What a DUF2185 domain asks of a nanobody, swap by swap

The residue to look at first on this target is an aspartate in the middle of an acidic run, D-E-D-D, where a strand turns into a loop. Next to that run lies a greasy patch on neighboring strands, so a binder here has to satisfy both charge and oil. The target is a DUF2185 domain-containing protein from the PVC group of bacteria, and the binder is a nanobody. Every structure and every outcome below comes from a model's scoring of the interface, not from a measurement.

Target sequence: MAIAPLKPDLPNPWPFDQPPNCAVFTTVHVMRQGKAITHIFHDEDDHGWQFHYPGAKTTSDLMIVALKEIYFHDPTVIEVADLLPGWKAVRSNVGAPWKREKNEPDSPQSTLSQS
Starting nanobody: QVQLQESGGGLVQAGGSLRLSCAASGRTDIIFAMGWFRQAPGKEREFVAAIKVLNGATKYVDSVKGRFTISRDNSKNTVYLEMNSLKPEDTAVYYCGALRNPFRRTDRVESYDYWGQGTQVTVSS

The predicted pose of the binder on its target:
Amino acid sequence: MAIAPLKPDLPNPWPFDQPPNCAVFTTVHVMRQGKAITHIFHDEDDHGWQFHYPGAKTTSDLMIVALKEIYFHDPTVIEVADLLPGWKAVRSNVGAPWKREKNEPDSPQSTLSQS
Amino acid sequence: QVQLQESGGGLVQAGGSLRLSCAASGRTDIIFAMGWFRQAPGKEREFVAAIKVLNGATKYVDSVKGRFTISRDNSKNTVYLEMNSLKPEDTAVYYCGALRNPFRRTDRVESYDYWGQGTQVTVSS
Repeated sequence: MAIAPLKPDLPNPWPFDQPPNCAVFTTVHVMRQGKAITHIFHDEDDHGWQFHYPGAKTTSDLMIVALKEIYFHDPTVIEVADLLPGWKAVRSNVGAPWKREKNEPDSPQSTLSQS
Repeated sequence: QVQLQESGGGLVQAGGSLRLSCAASGRTDIIFAMGWFRQAPGKEREFVAAIKVLNGATKYVDSVKGRFTISRDNSKNTVYLEMNSLKPEDTAVYYCGALRNPFRRTDRVESYDYWGQGTQVTVSS
């Protein structure tokens, strides 16, 4: 049996505020190690997007990919494509509900304890 | 640990230019963004400009757009602030900061984990 891998068609209309070829951050955990995308950030600074499994410790743990490649990897990310700039979405695993919240600085105690 | 060292401050006439540098050393592989902040006497430290390490994305406070440029030397873990068309209102101690948590906003003092000692910029009228 010959298997030709197919990428799914992109949603039409495209639901993110950045184009499918927009460079976004993800982690080696997601793209190379089979971890689920559980933390999504829509950055207020540049309206960029980040798709994480937690645990990045160094810059070598981050990857830059096209936004469409995130969709091909895990189509469920479109569930939060309307996430506002400055917000994050967190879930426990694929299939769990997303919890949305503003991506605010840590509490005042955390802010004072820079480390 | 990350150590930050600013340089390039000084006294300059209004309309003049300065270039600040911030060299990062130590565990530079944990730095996701670097930024410049400034503090005038009697005021809170305020955001000036920031750059994300991996993609070079920049942000500026509105009062410096078109006059200041932040940039990074990829090979040296050094960030620059080119300041043109300086005004007396730009007089402050300029601080370099390093941000290790990629989820935090780059334009907030509270997001930054490491700071330099600051360099004085004085713009005479």

Numbering runs sequentially along each chain. The aspartate is target D45, flanked by D43, E44 and D46; the greasy patch includes target F25, L62 and I64. In the starting model, binder K52 and K59 (CDR2) and R105 (CDR3) pair with the acids, while F32 (CDR1) and L54 (CDR2) cover the patch. Each variant below is compared with the parent, meaning the best design so far.

The first variant carries D29G, I30M, N55D and F103L. In the parent, D29 in CDR1 touches target T58 and shares a backbone H-bond with T59, I30 grazes K57 and T58, N55 in CDR2 rests on F25, and F103 in CDR3 lies against F41 and H52. Predicted affinity falls sharply, and the parent stays. The model settles on no reliable arrangement, so there are no new contacts to read. N55D may hurt by adding negative charge near an acidic surface, but four swaps came together and none can be singled out.

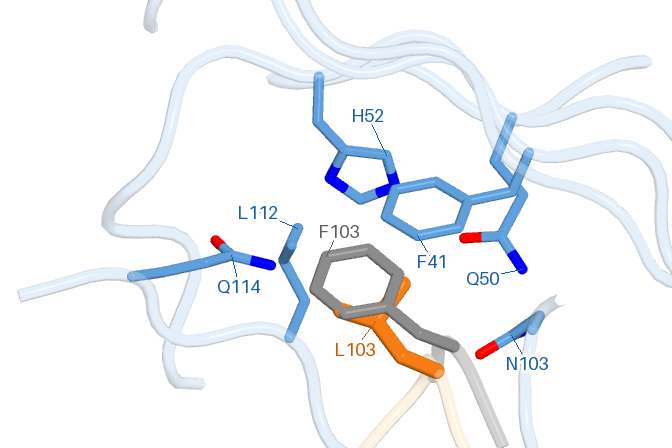
F103L, with the old side chain in gray, the new one in orange, and target residues including F41, H52 and N103 in blue. Each close-up shows one of several predicted models, with close polar atoms joined by dashes; the text follows the consensus of the predictions, so the two can differ.

Next is F32M alone. F32 sits in CDR1 and covers target L62. The variant ranks about level with the parent in the prediction, and the parent is kept. M32 still covers L62 and also reaches T58 and T59. Methionine is flexible and greasy, which is probably why it can stand in for the ring.

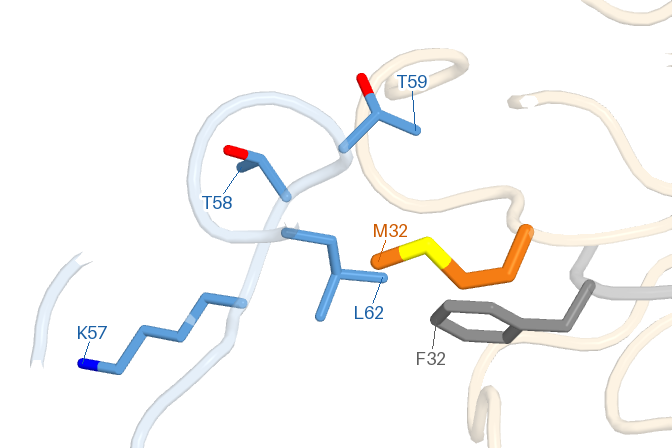
F32M, with target residues K57, T58, T59 and L62.

Another variant combines I30D, L54I, F103G and R105K. L54 covers target F25, T59 and L62, R105 pairs with E44, and I30 and F103 have the contacts already described. This one is a far poorer predicted binder, so nothing carries forward. Its pose can't be trusted. F103G strips away an entire aromatic side chain, a likely contributor, though the set doesn't isolate it.

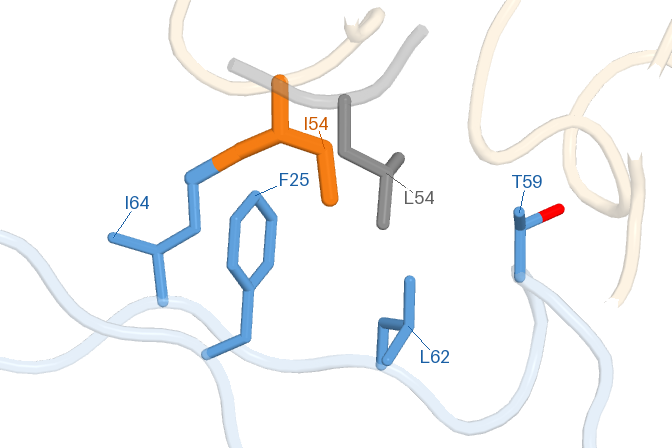
L54I, with target residues F25, T59, L62 and I64.

K59R, P102T, F103L and R108G come as a set. K59 in CDR2 forms a salt bridge with target D45, the backbone of P102 in CDR3 H-bonds to Q50, F103 lies on F41 and H52, and R108 only brushes P105. The result is a predicted loss, plain rather than large, and the parent stands. Again the model gives no dependable contacts. K59R keeps the positive charge, so a lost charge at that position is an unlikely explanation; leucine's lack of an aromatic ring at 103 is a more plausible one.

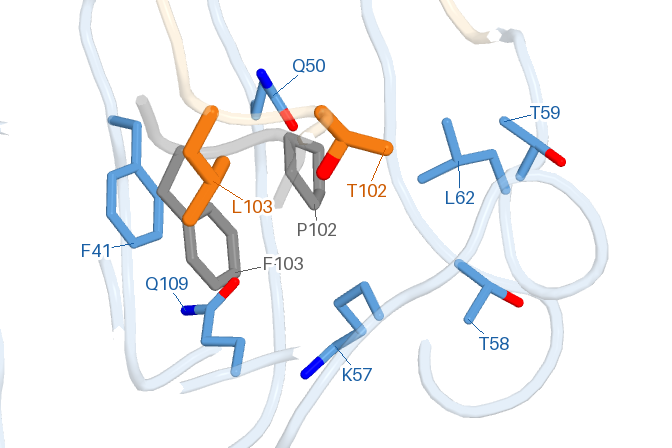
F103L and P102T, with target residues including F41, Q50 and L62.

R27Q, N55A, F103L and E110D are tried together. R27 in CDR1 grazes target T58, N55 rests on F25, F103 covers F41 and H52, and E110 in CDR3 skims P105 and T111. The variant ranks worse, and the parent remains. No reliable pose comes out of it. N55A and F103L both shrink a side chain that touches the target, which may cost contact, but their shares can't be separated.

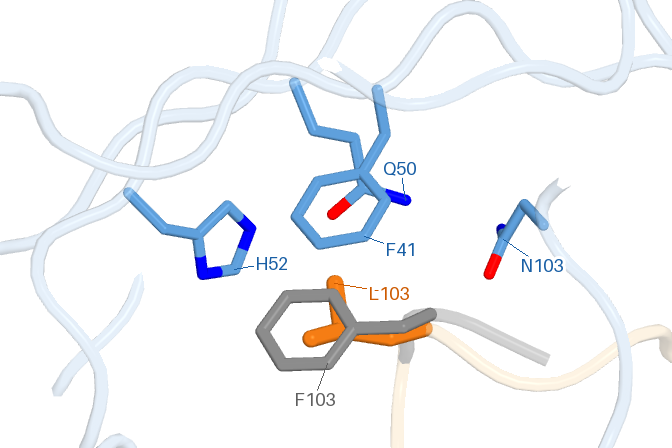
F103L, with target residues F41, Q50, H52 and N103.

Then A57S, R105F, D113E and Y114N. A57 in CDR2 sits against target D46 and R105 pairs with E44, while D113 and Y114 have no steady contact with the target. Predicted affinity is about unchanged, so the parent stays. The pose shifts: S57 adds an H-bond to D46, F105 gives up the salt bridge and leans on D45, and T106 loses its H-bond to D45. F32 now touches K57, and R104 touches P105 on the target. Gains and losses may simply cancel.

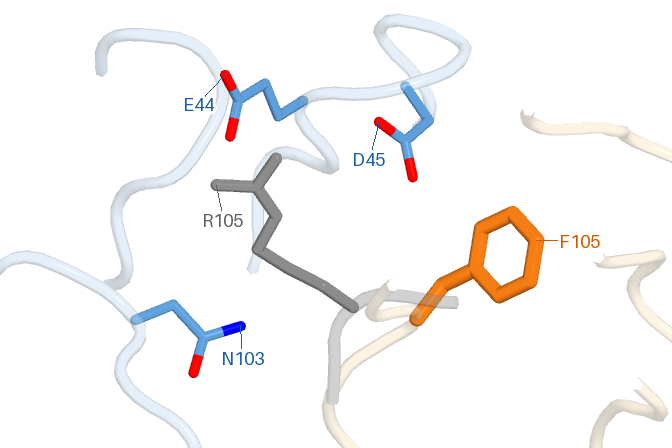
R105F, with target residues E44, D45 and N103.

F103Y is a single swap. F103 lies on target F41 and H52, and its backbone H-bonds to N103. The variant comes out ahead in the prediction and becomes the new parent, so Y103 carries forward. Y103 keeps all of those contacts, and its side chain adds an H-bond to H52. The likely reason is that tyrosine preserves the aromatic ring while bringing a polar group to a polar neighbor.

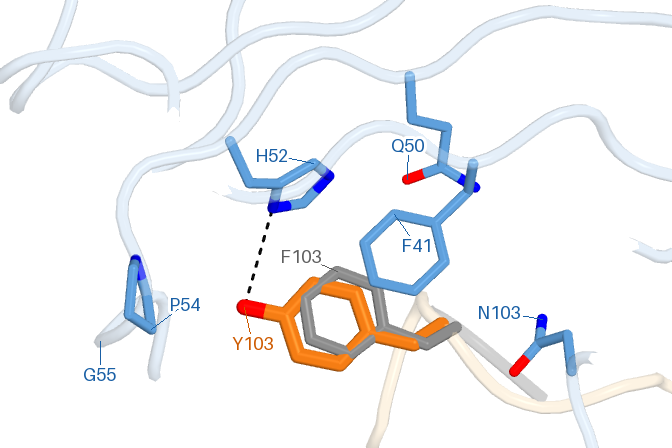
F103Y, with target residues including F41, H52 and N103.

On that parent come N55D, K59N, Y103F and S111A. N55 rests on target F25, K59 pairs with D45, Y103 has the contacts just listed, and S111 has none that is steady. Predicted affinity drops a long way, and the parent holds. The pose is unreliable. Y103F only reverses the previous step, so the size of the drop points to the other swaps as well; N55D and K59N both make the binder more negative in front of an acidic target, a plausible cause.

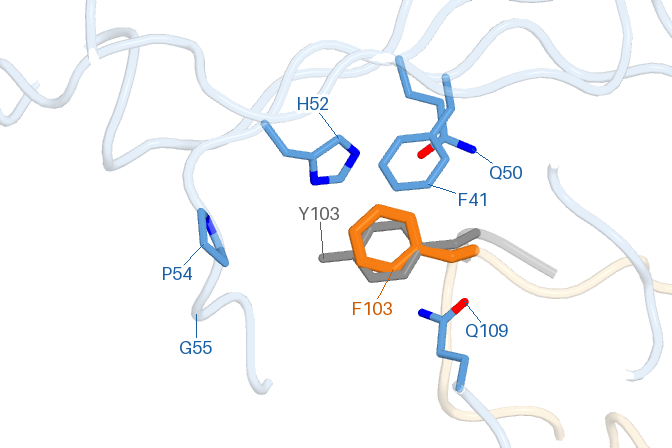
Y103F, with target residues including F41, Q50 and H52.

The next set is I31L, F32Y, L54T and T106R. I31 in CDR1 grazes target T59, F32 covers L62, L54 covers F25 and L62, and T106 in CDR3 H-bonds to D45. The variant ranks far worse, leaving the parent in place, and no trustworthy contacts can be read. L54T puts a smaller, more polar side chain on a greasy surface, which may be part of the trouble.

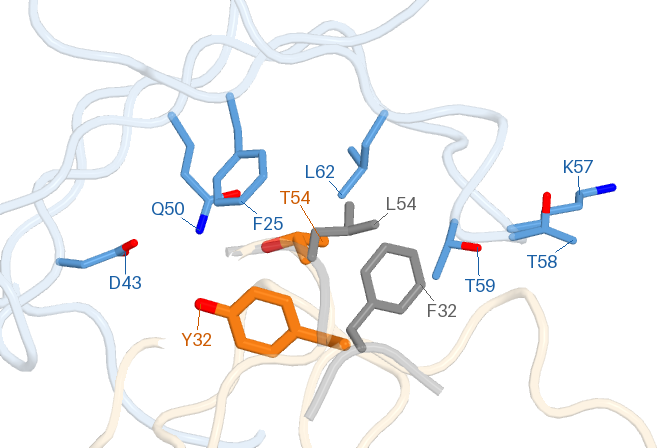
L54T and F32Y, laid onto the earlier design's pose, with target residues including F25, T59 and L62.

L54I gets its own test. L54 lies on target F25 and L62. It is a poorer predicted binder, and the parent keeps L54. The contacts don't explain this well, since I54 still covers F25 and L62 and also reaches T59. Binder E110 does end up near target D106, and that like-charge pair may cost something.

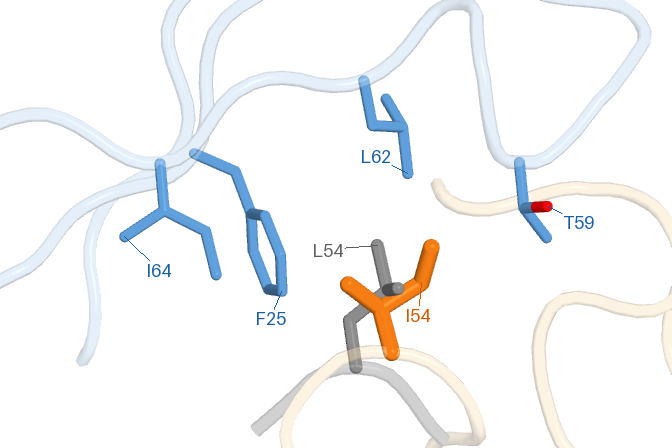
L54I, with target residues F25, T59, L62 and I64.

F32H, L54M, P102L and E110K follow as a group. F32 covers target L62, L54 covers F25 and L62, the P102 backbone H-bonds to Q50, and E110 touches P105. The group falls behind in the prediction, and the parent stays. On paper the contacts look richer: H32 reaches T58, T59 and L62, M54 adds I64, L102 touches F25 and Q50 and keeps the backbone H-bond, and K110 pairs with D106. Nothing in that list accounts for the loss, a reminder that more contacts needn't mean stronger predicted binding.

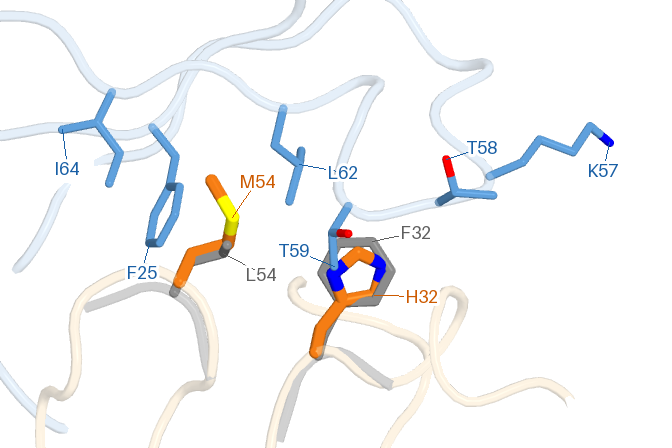
L54M and F32H, with target residues including F25, L62 and I64.

D29N, I31P, F32S and Y103F arrive together. D29 touches target T58 and shares a backbone H-bond with T59, I31 grazes T59, F32 covers L62, and Y103 lies on F41 and H52 with its H-bond to H52. There is a large predicted loss, so the parent is unchanged. The pose isn't dependable. F32S replaces a big greasy side chain with a small polar one, which probably contributes, whereas methionine at 32 kept the bulk.

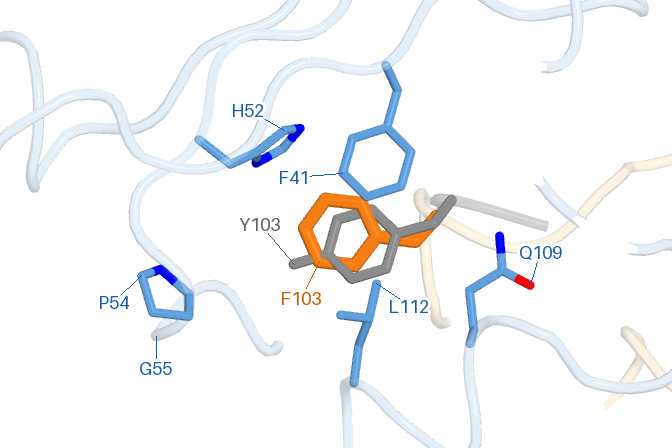
Y103F, with target residues including F41, H52 and L112.

T106N stands alone. T106 H-bonds to target D45. The prediction puts this variant roughly even with the parent, which is retained. N106 merely skims D45, but binder K52 picks up a salt bridge with that same aspartate. The new charge pair may offset the lost H-bond.

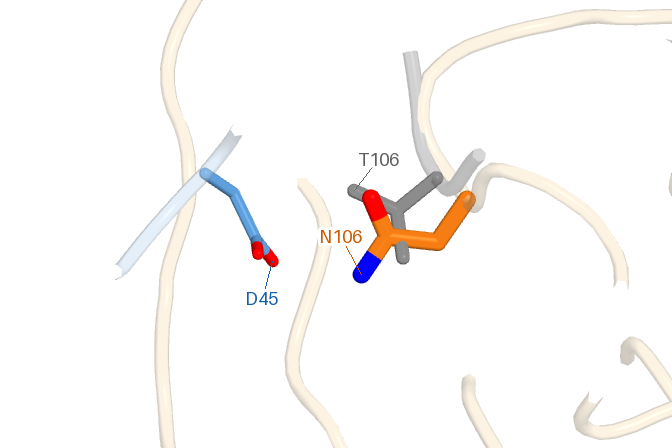
T106N, with target residue D45.

D29Y, I31T, F32R and K59R make up another set. D29 and I31 sit near target T58 and T59, F32 covers L62, and K59 pairs with D45. Predicted affinity falls heavily, and the parent survives. No reliable pose emerges. F32R would set a charge against greasy L62, a likely problem, though it isn't isolated here.

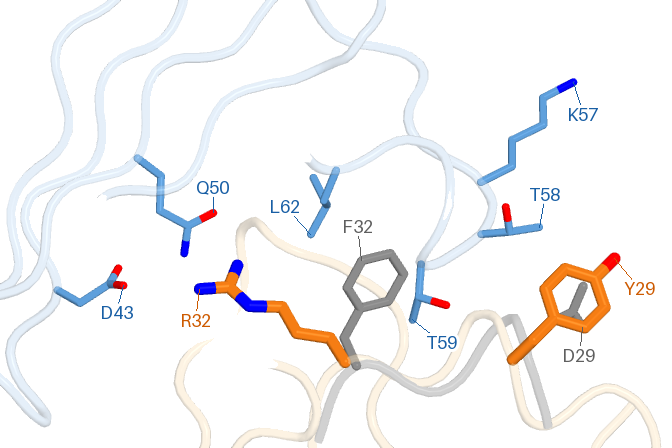
F32R and D29Y, laid onto the earlier design's pose, with target residues including T58, T59 and L62.

N55A is tested on its own. N55 rests on target F25. The variant ranks worse, by a plain margin, and N55 stays in the parent. A55 still touches F25, so the contact isn't lost outright; the smaller side chain probably just covers less of it.

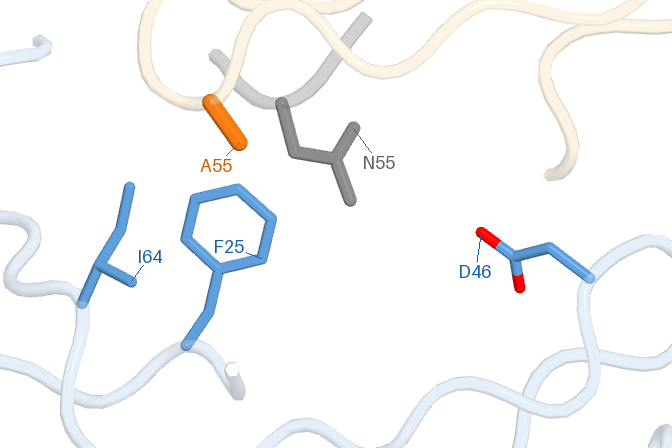
N55A, with target residues F25, D46 and I64.

N55I, A57R, P102H and T106N go in together. N55 rests on target F25, A57 sits against D46, the P102 backbone H-bonds to Q50, and T106 H-bonds to D45. This is a far better predicted binder, and all four swaps carry forward into the new parent. The pose shifts. I55 now covers A23, V24, F25 and I64, and R57 forms a salt bridge with D46 and an H-bond to the backbone of A23. H102 keeps the backbone H-bond and touches H52, while the N106 backbone H-bonds to D45. K52 also pairs with D45, and K59 H-bonds to that residue's backbone. A greasy side chain on the patch and a positive one on the acids is the plausible reading, but the set doesn't divide the credit. T106N alone had made no real difference.

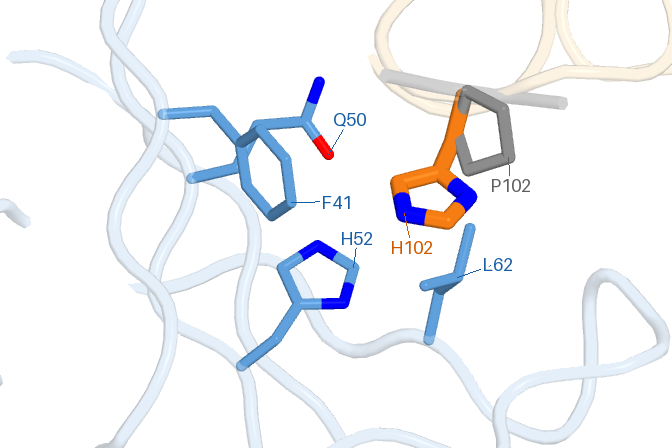
P102H, with target residues F41, Q50, H52 and L62.

I55R is a single swap on this parent. I55 covers target A23, V24, F25 and I64. Predicted affinity collapses, and I55 is kept. The model no longer offers a reliable pose. With nothing else changed, the loss belongs to this position, probably because a charged side chain is a poor match for a greasy surface.

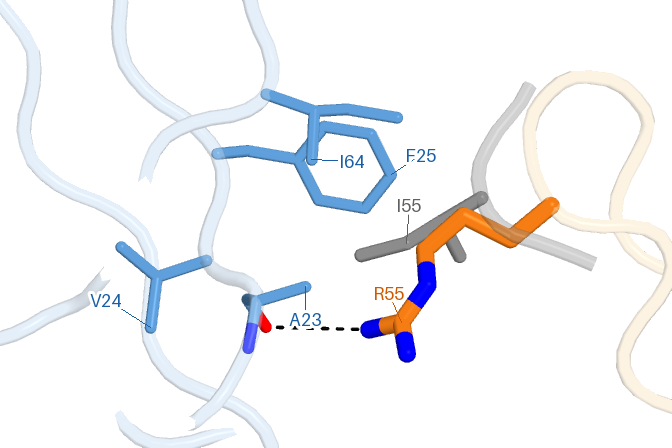
I55R, with target residues A23, V24, F25 and I64.

D29Y, L54Y, R104T and V109Y are combined. D29 holds its place by target T58 and T59, L54 covers F25, T59 and L62, R104 in CDR3 pairs with E104, and V109 has no steady contact. The variant ranks far worse, and the parent stands. Its pose can't be read. R104T removes a positive charge facing E104, one likely cost among several possible ones.

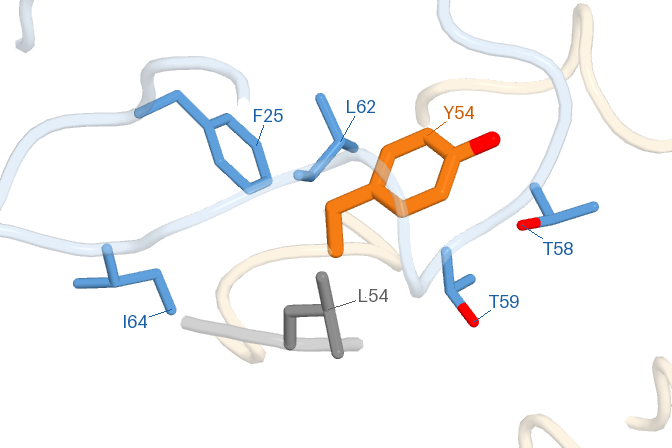
L54Y, with target residues including F25, T59 and L62.

The best design overall is therefore the one with F103Y, N55I, A57R, P102H and T106N, predicted to bind far better than the starting nanobody.

Final nanobody: QVQLQESGGGLVQAGGSLRLSCAASGRTDIIFAMGWFRQAPGKEREFVAAIKVLIGRTKYVDSVKGRFTISRDNSKNTVYLEMNSLKPEDTAVYYCGALRNHYRRNDRVESYDYWGQGTQVTVSS

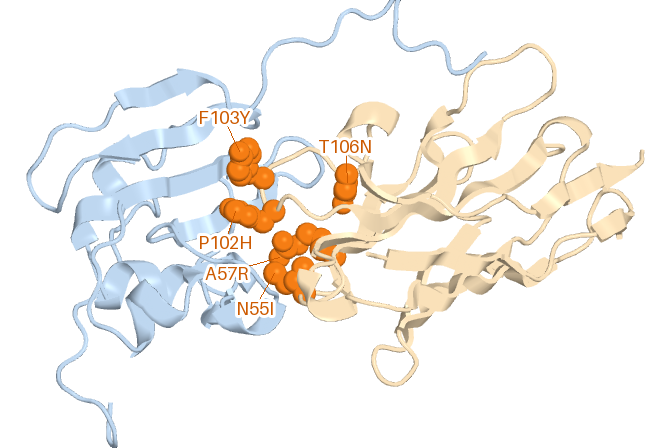
The whole final complex, target in pale blue and binder in pale orange, with the side chains that differ from the start as orange spheres.

So what does this target want? The predictions favor a greasy, well-filled CDR2 tip over target A23, V24, F25 and I64. At 55, alanine alone loses ground to asparagine and arginine alone is ruinous after isoleucine; aspartate appears only in losing sets. Next door, leucine at 54 is the safest choice: isoleucine alone does worse, and methionine, threonine and tyrosine appear only in sets that lose. At 32, phenylalanine and methionine look interchangeable, while tyrosine, histidine, serine and arginine show up only in losing sets.

Around D45, the predictions favor positive side chains: K52, K59 and R57 all face the acids in the final model. None of them has been tested alone, so their individual worth is uncertain, and K59R sat in two losing sets despite keeping its charge. R105 looks less critical, since a set containing R105F held level. Position 106 tolerates threonine or asparagine.

At 103, an aromatic side chain is favored, with tyrosine ahead of phenylalanine in the one clean test. In the final model Y103 still lies on F41, though its side-chain H-bond to H52 is no longer seen. At 102, the backbone H-bond to Q50 survives proline, leucine and histidine, so the side chain there seems freer. D29 is best left alone, with the caveat that its replacements were never tried singly.

What to avoid, then, is charge on the greasy patch, added negative charge near the acidic run, and shrinking the side chains that cover the strands.